Side-chain replacements in a nanobody modelled against a TusA family sulfurtransferase

The binder, a nanobody, covered a surface of the sulfurtransferase TusA family protein made up of an acidic helix, an exposed strand bearing small nonpolar side chains, part of a second helix, and neighbouring strands and loops. All structures were computed, and the effect of each replacement was inferred from those predictions rather than measured.

Target sequence: MSHADWEDVVDSPEELDDETAESLLEGAAAVQDMTGEVCPYPQIEAKKAIQRLESGDLLVQETDHVPSTENVPKSVEGEAEAQVWRSGDGLYRIFLRKA

Starting binder sequence: QVQLVETGGGLVQPGGSLRLSCTASGFTFDILYERWVRQAPGKGLEWLSGINVKNGYKTYADSVKGRFTISRDNAKNTLYLQMNSLQPDDTAVYFCAALVIPGEDRSGIVLVRNYWGQGTQVTVSS

A model of the two together, with the target as the first chain:
């Protein structure tokens, strides 16, 4: 399935600058390394992790898979709020705060 | 338990340089991210610089870019901050902080803890 079908419908999550993202990392409760993983594994793992965390906890998922920056937040919509950090190391970090 | 100890602070004249060190010790642990943060008198905490320990990627606040350099000796578990062209408004207590994985569980969710050092005083004054 082509990803082109989703471009007009989905709002992107809030993007973070470096200073804000580094500050949020200080309060992280969990980190998942999803580099090298593609759909649907990052979404499955994010859902599992969010269910194990407490309200207000921050999960940070690391990915090199660009579609995950939209698909993972969408998969946990209603359960967590998402912010994305496009760090300069070629990775993305998806910050998921459990509601 | 992980302990972080900062050293290298002191009194320096404007335009001078200092190198801060932060050594992590304790039982078995993995450090994911380390950073330097400072607190000037009567002010809040200001993030200065961070490093991703796994891949060595470094970030800097705009206020210190070009003057401060973060680096790490992984064999010694020691983080450094080289501070050049110091000015009086760099006067602060400087802290190192680390985001740490206690233990070796990599099969699912990896719980982390944030640890802080006690801080080291840097005073820039003529």
């Amino acid at each position: 399935m082509s990803h082109a079908d989703w471009e007009d419908v989905v709002d992107s999550p809030e993007e973070l600058d470096d200073e804000t993202a580094e500050s949020l990392l200080e309060g992280a409760a969990a980190v998942q390394d999803m580099t090298g993983e593609v759909c649907p594994y990052p979404q499955i793992e994010a859902k599992k992790a969010i269910q194990r965390l407490e309200s207000g906890d921050l999960l940070v998922q690391e990915t090199d898979h660009v579609p995950s920056t939209e698909n993972v937040p969408k998969s946990v919509e209603g359960e967590a709020e998402a912010q994305v950090w496009r760090s300069g190391d070629g990775l993305y970090r998806i910050f998921l705060r459990k509601a | 338990q992980v302990q972080l100890v900062e050293t290298g602070g002191g009194l320096v004249q404007p335009g001078g340089s200092l190198r801060l060190s932060c050594t992590a010790s304790g039982f078995t642990f993995d450090i994911l991210y380390e950073r330097w943060v400072r607190q000037a008198p009567g002010k809040g905490l200001e993030w200065l610089s961070g490093i991703n320990v796994k891949n060595g990627y470094k970030t800097y606040a705009d206020s210190v870019k070009g003057r401060f350099t973060i680096s790490r000796d992984n064999a010694k578990n020691t983080l450094y901050l080289q501070m050049n062209s110091l000015q009086p408004d760099d006067t602060a207590v400087y802290f190192c902080a680390a985001l740490v994985i206690p233990g070796e569980d990599r099969s699912g969710i990896v719980l982390v803890r944030n640890y802080w050092g006690q801080g080291t005083q840097v005073t820039v004054s003529s």

Residues were numbered sequentially along each chain, without an antibody numbering scheme. Each variant was made from, and compared with, the best binder so far, called the reference.

The first replacement, I109D, altered a CDR3 isoleucine that rested against target A30, A49, R52 and L53. It was predicted to be highly detrimental to binding, and the starting design remained the reference. The variant could not be placed reliably on the target, possibly because a carboxylate is costly to bury in a largely nonpolar patch.

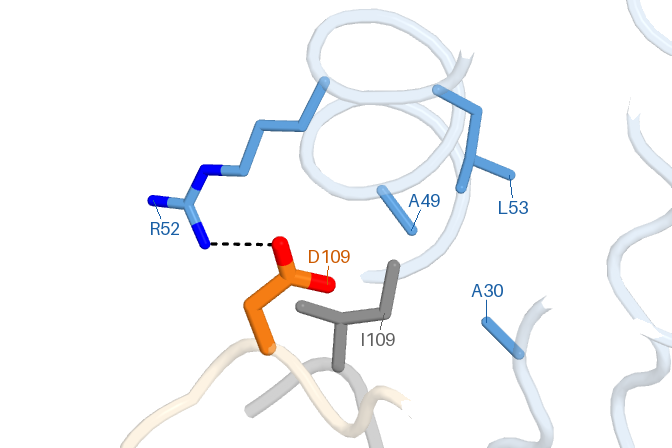
I109D beside target A30, A49, R52 and L53, with the old side chain gray, the new one orange and target residues blue. Here and below, any dashes link polar atoms that lie close in one sampled model; the description keeps to bonds found in a majority of the models.

R35N shortened a CDR1 arginine that lay against target E26. The modelled grip loosened greatly, and the variant was set aside. No dependable binding geometry emerged, but asparagine presumably lacked the reach and positive charge that suited the acidic helix.

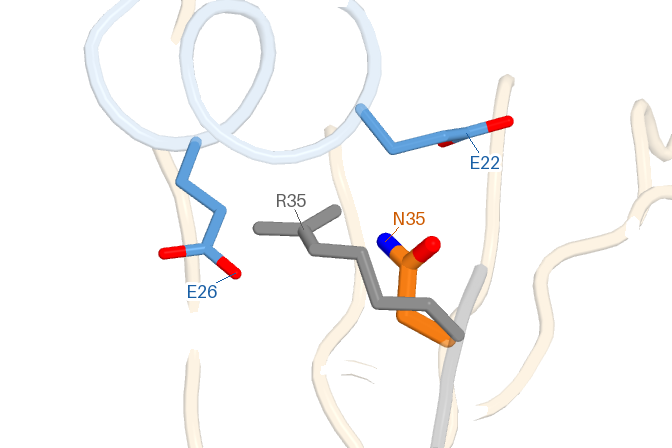
R35N laid onto the earlier design's pose, with target E22 and E26.

Y33W was combined with V110S. In CDR1, Y33 touched target L25 and R93 and hydrogen-bonded to E62 and R93; in CDR3, V110 paired backbone to backbone with target V31. The variant was computed to be better and became the reference. W33 hydrogen-bonded to target E22 and contacted E22, L25 and W85, while S110 kept the backbone bond. Binder T59 also reached target D18, and binder I109 reached target Q32. Neither replacement could be credited alone.

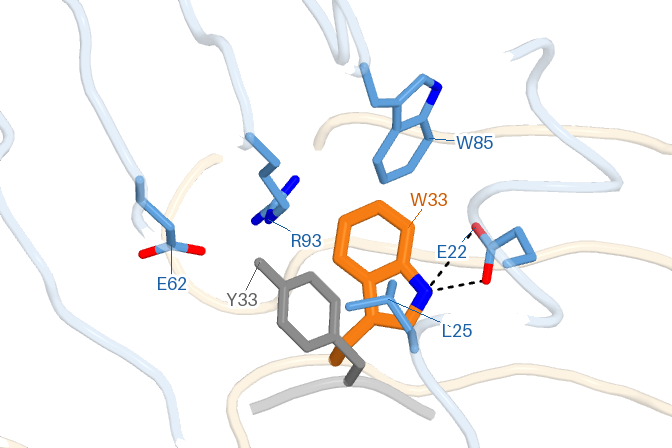
Y33W with target E22, L25, E62, W85 and R93.

R35Y and S110L replaced the arginine, now salt-bridged to target E26, and the serine paired with target V31. The predicted verdict was much worse binding, so neither was kept. The complex was too uncertain to assign contacts. Taken with R35N, the result pointed to loss of the arginine as the likelier cause.

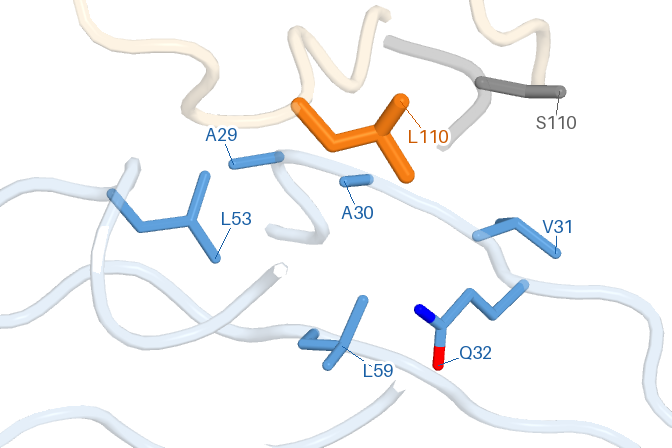
S110L laid onto the earlier design's pose, with target A29, A30, V31 and Q32.

S110L was next paired with W33Y, changing the residue bonded to target V31 and the tryptophan against target E22, L25 and W85. Predicted binding was, tentatively, unchanged, and the reference stood. Y33 recovered its hydrogen bonds to target E62 and R93, and L110 kept the backbone pairing, although binder S107 lost a hydrogen bond to target R52. Either aromatic ring seemed workable at position 33, unless the replacements offset each other.

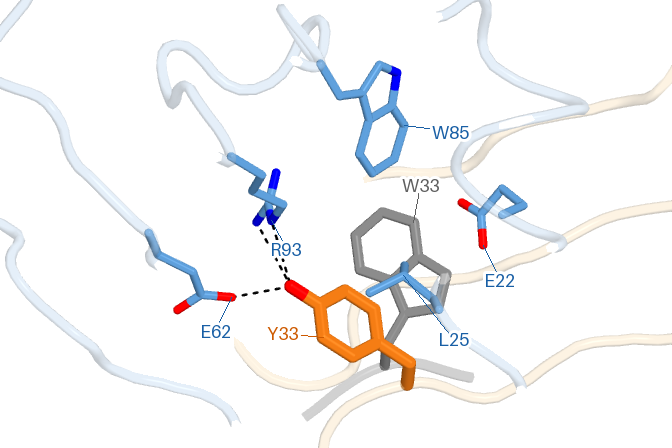
W33Y with target E22, L25, E62, W85 and R93.

Another variant combined W33Y with I109L, at a position then touching target Q32 and A49. The modelled association seemed to improve, and this became the reference, carrying Y33, L109 and S110. Y33 again bonded to target E62 and R93, L109 added contact with target A30, and binder Y57 gained a hydrogen bond to the backbone of target G88. Because W33Y had brought no gain alongside S110L, a better fit of leucine at 109 was plausible, though not isolated.

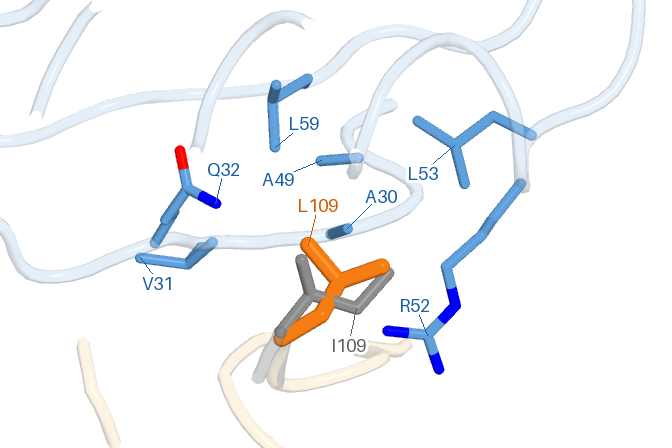
I109L with target A30, Q32, A49, R52 and L53.

L99K and S110R placed positive charges in CDR3, where L99 grazed target L25, A28 and V31 and S110 paired with V31. The combination was expected to be strongly detrimental and was dropped. No trustworthy arrangement of the complex was found. Lysine may have been ill suited to those nonpolar surroundings, but the arginine could also have contributed.

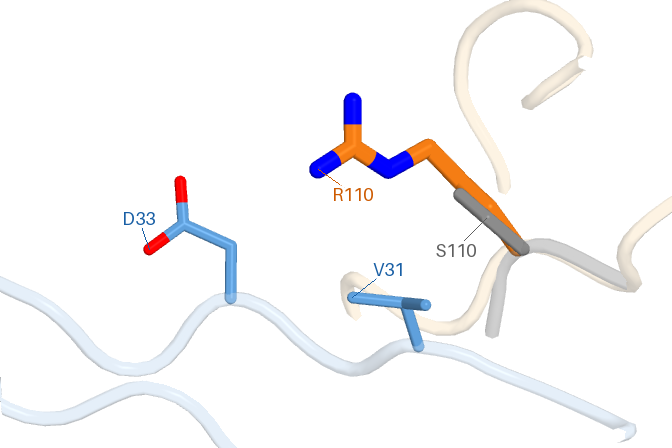
S110R with target V31 and D33.

P102L replaced a CDR3 proline that made no consistent contact with the target. The predicted grip tightened greatly, and the variant became the reference. L102 had no stable target partner either, and renewed contact between binder T59 and target D18 hardly explained so large a change. Removing proline's backbone constraint may have let the loop settle more favorably.

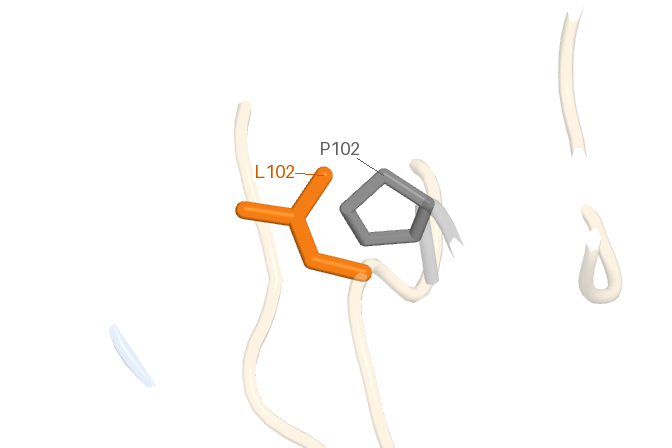
P102L, with no target residue close enough to be drawn.

L32F and L99W enlarged leucines in CDR1 and CDR3 that touched target V31 and A28, respectively. Against the reference, the pair was computed to be far worse and was discarded. F32 additionally reached target E62, while W99 contacted target L25, E26 and A28 and bonded to the L25 backbone. However, hydrogen bonds from binder Y33 to target E62 and from binder N55 to target D89 disappeared, suggesting that the added bulk displaced established polar contacts.

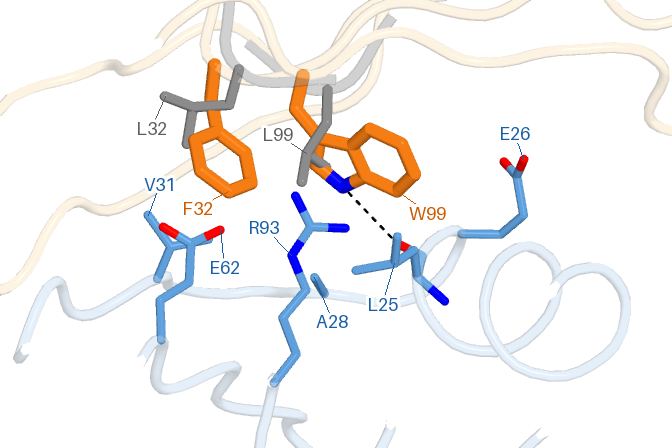
L99W and L32F with target L25, E26, A28, V31 and E62.

L111I altered the branching of a CDR3 residue that only brushed target A29 and A30. The computed verdict was steady binding, and the reference was retained. I111 made the same marginal contact, so its exact shape probably mattered little.

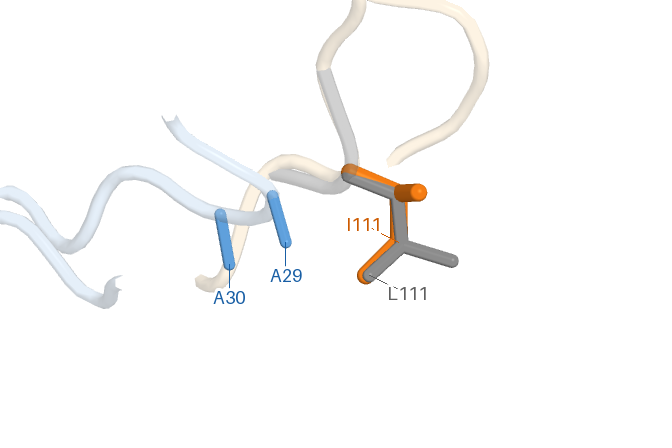
L111I with target A29 and A30.

T59Q was combined with L109I. In CDR2, T59 touched target D18 and hydrogen-bonded to E22, while L109 lay against target A30, Q32 and A49. Binding was provisionally predicted to be much reduced, and neither replacement was adopted. Q59 turned to target W85 and the S87 backbone, and I109 retained only target A49. Both the lost hold on the acidic helix and the sparser packing could have mattered.

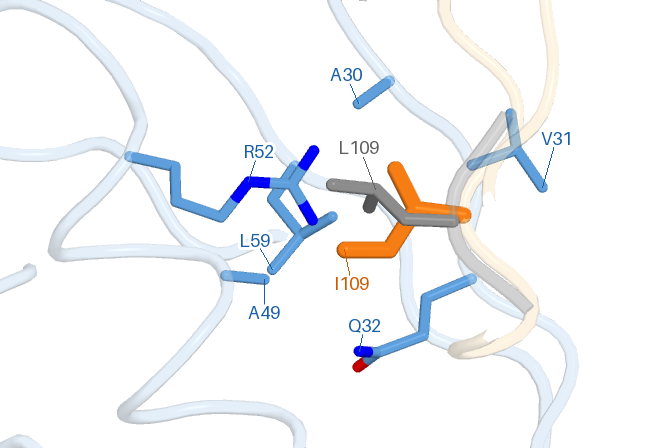
L109I with target A30, Q32, A49 and R52.

D105W and N114W replaced CDR3 residues that formed a salt bridge with target R52 and touched target E26, respectively. The modelled association seemed to deteriorate, leaving the reference in place. W105 lay against R52, and W114 contacted and hydrogen-bonded to target L25 and E26. Binder R35 gained a salt bridge to target E22, but binder L99, L109 and W116 lost packing contacts. The new interactions apparently did not repay these losses and that of the original charge pair.

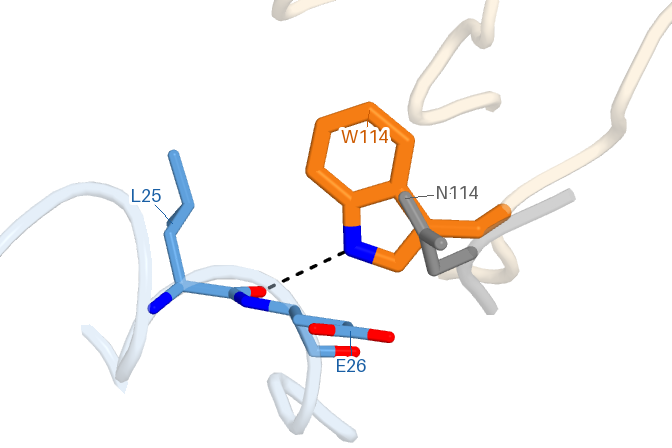
N114W with target L25 and E26.

Y33I and V112A removed the tyrosine bonded to target E62 and R93 and trimmed a CDR3 valine lying along target A28 through V31. Together they were predicted to be highly detrimental and were not kept. I33 touched only target L25, and A112 retained only its backbone bond to target A29. Binder Y57 and W116 also lost contacts. The smaller side chains probably left the interface underfilled.

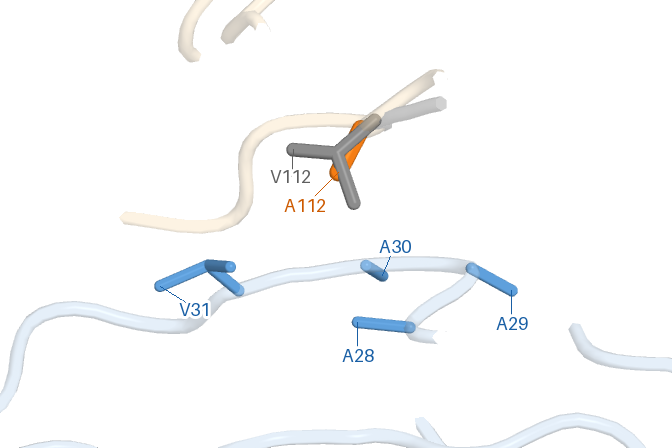
V112A with target A28, A29, A30 and V31.

L99M and S110A changed the leucine against target A28 and the serine paired with target V31. The computed grip loosened, and the reference stood. M99 shifted to target L25, and A110 preserved the pairing. Binder N114 gained hydrogen bonds to the target backbone at L25 and E26, whereas binder T59 left target D18. These mixed changes did not clearly explain the decline.

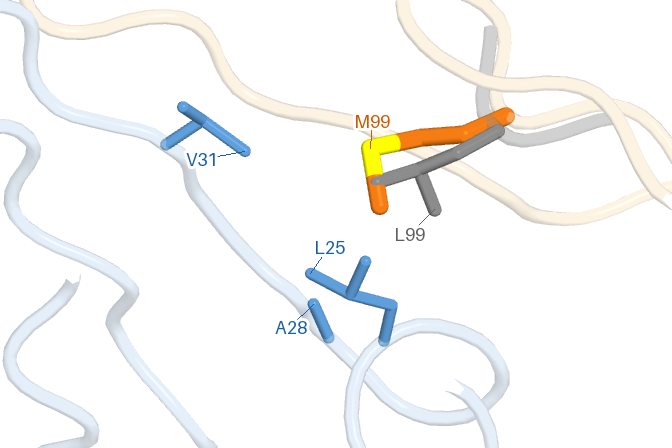
L99M with target L25, A28 and V31.

L109Y introduced a ring where leucine met target A30, Q32 and A49. The variant was predicted to be about equivalent to the reference and was not carried forward. Y109 contacted target A30, A49, R52 and L59, suggesting that this patch had room for a larger uncharged residue without rewarding it.

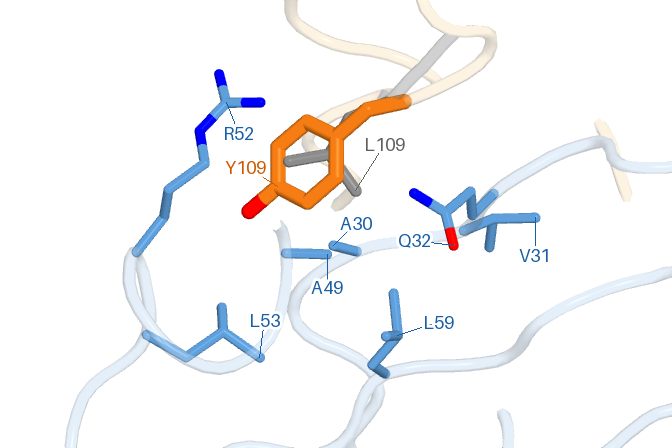
L109Y with target A30, A49, R52 and L59.

G50K and L99W enlarged a CDR2 glycine that scarcely reached target E22 and the leucine against target A28. The modelled verdict was greatly worsened binding, and the pair was rejected. K50 formed a salt bridge with target D18 and bonded to the S87 backbone; W99 bonded to target E22 and touched L25 and E26. Binder Y33, N55 and T59 each lost an interaction, again suggesting that larger residues disturbed the existing fit.

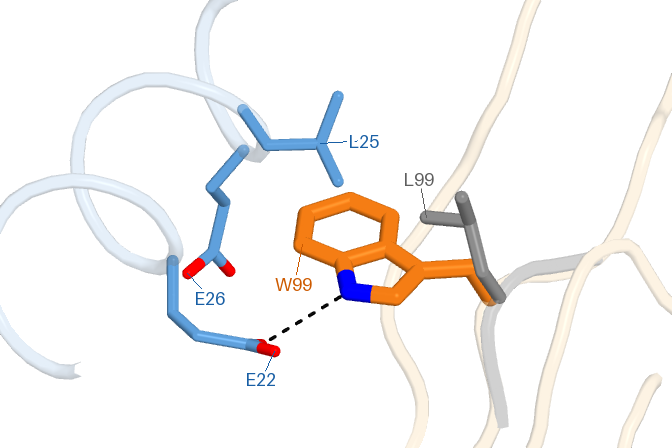
L99W with the old binder laid onto the new pose, beside target E22, L25 and E26.

N52W and S110L replaced a CDR2 asparagine at the fringe of target D89 and R93 and the serine paired with target V31. Predicted binding was, tentatively, reduced, and neither was retained. W52 lay against target L25, W85 and R93, and L110 added packing against V31. Binder Y33 exchanged its hydrogen bonds to target E62 and R93 for one to E22, perhaps because the tryptophan competed for its space.

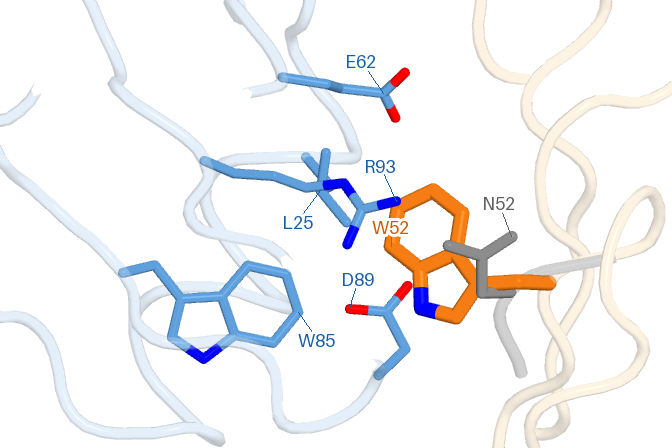
N52W with target L25, E62, W85, D89 and R93.

G50Y placed an aromatic side chain on the glycine near target E22. The computed association seemed to deteriorate sharply, so glycine was kept. Y50 contacted target E22 and W85, but binder T59 lost target D18 and binder L99 lost target A28. As in the variant containing G50K, there appeared to be little room here.

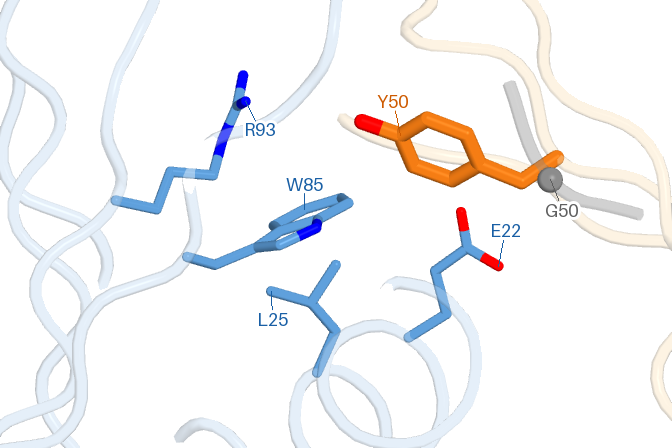
G50Y with target E22, L25, W85 and R93.

N52S shortened the asparagine bordering target D89 and R93. It was predicted to be detrimental relative to the reference and was not adopted. S52 hydrogen-bonded to target R93 and binder L99 reached target L25, but binder N55 lost its bond to target D89. Since variants with larger and smaller residues both fared worse, N52 may have helped to position its neighbours.

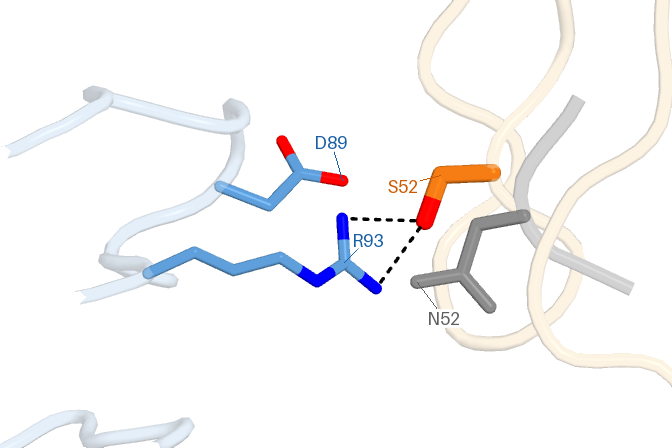
N52S with target D89 and R93.

The best design overall was the reference established by P102L. It differed from the start by P102L, I109L and V110S and was predicted to bind far better, with a confidently modelled interface.

Final binder sequence: QVQLVETGGGLVQPGGSLRLSCTASGFTFDILYERWVRQAPGKGLEWLSGINVKNGYKTYADSVKGRFTISRDNAKNTLYLQMNSLQPDDTAVYFCAALVILGEDRSGLSLVRNYWGQGTQVTVSS

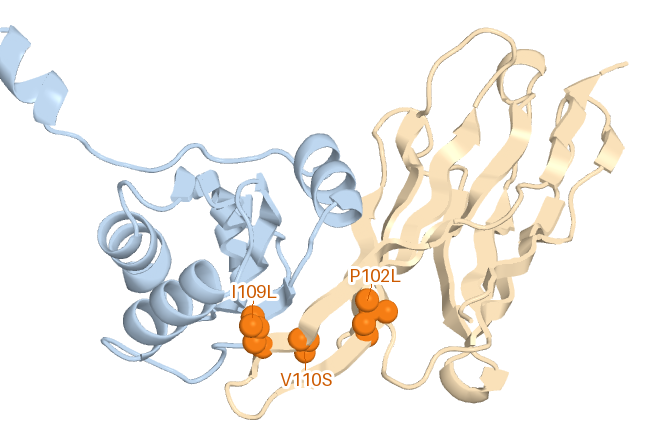
The final complex, with the target pale blue, the binder pale orange and side chains that differ from the start as orange spheres.

Overall, the predictions favored a binder whose CDR3 paired with the target's exposed strand, through backbone bonds from positions 110 and 112 to target V31 and A29. Around this pairing they favored moderately sized nonpolar side chains: binder L32, L99 and V112, and leucine or tyrosine at 109 against target A30 and A49. Leucine was strongly preferred to proline at binder position 102, despite making no steady contact.

On the polar surface, the predictions favored binder R35 beside target E26, an aromatic residue capable of hydrogen bonding at 33, glycine at 50 and asparagine at 52. The best design also joined binder T59, N55, K54 and D105 to target E22, D89, D33 and R52, respectively. The features to avoid, several seen only in paired replacements, were charge at the nonpolar positions 99 and 109, smaller side chains at 33 and 112, and added bulk at 50, 52 or 99, where new contacts repeatedly came at the expense of existing ones.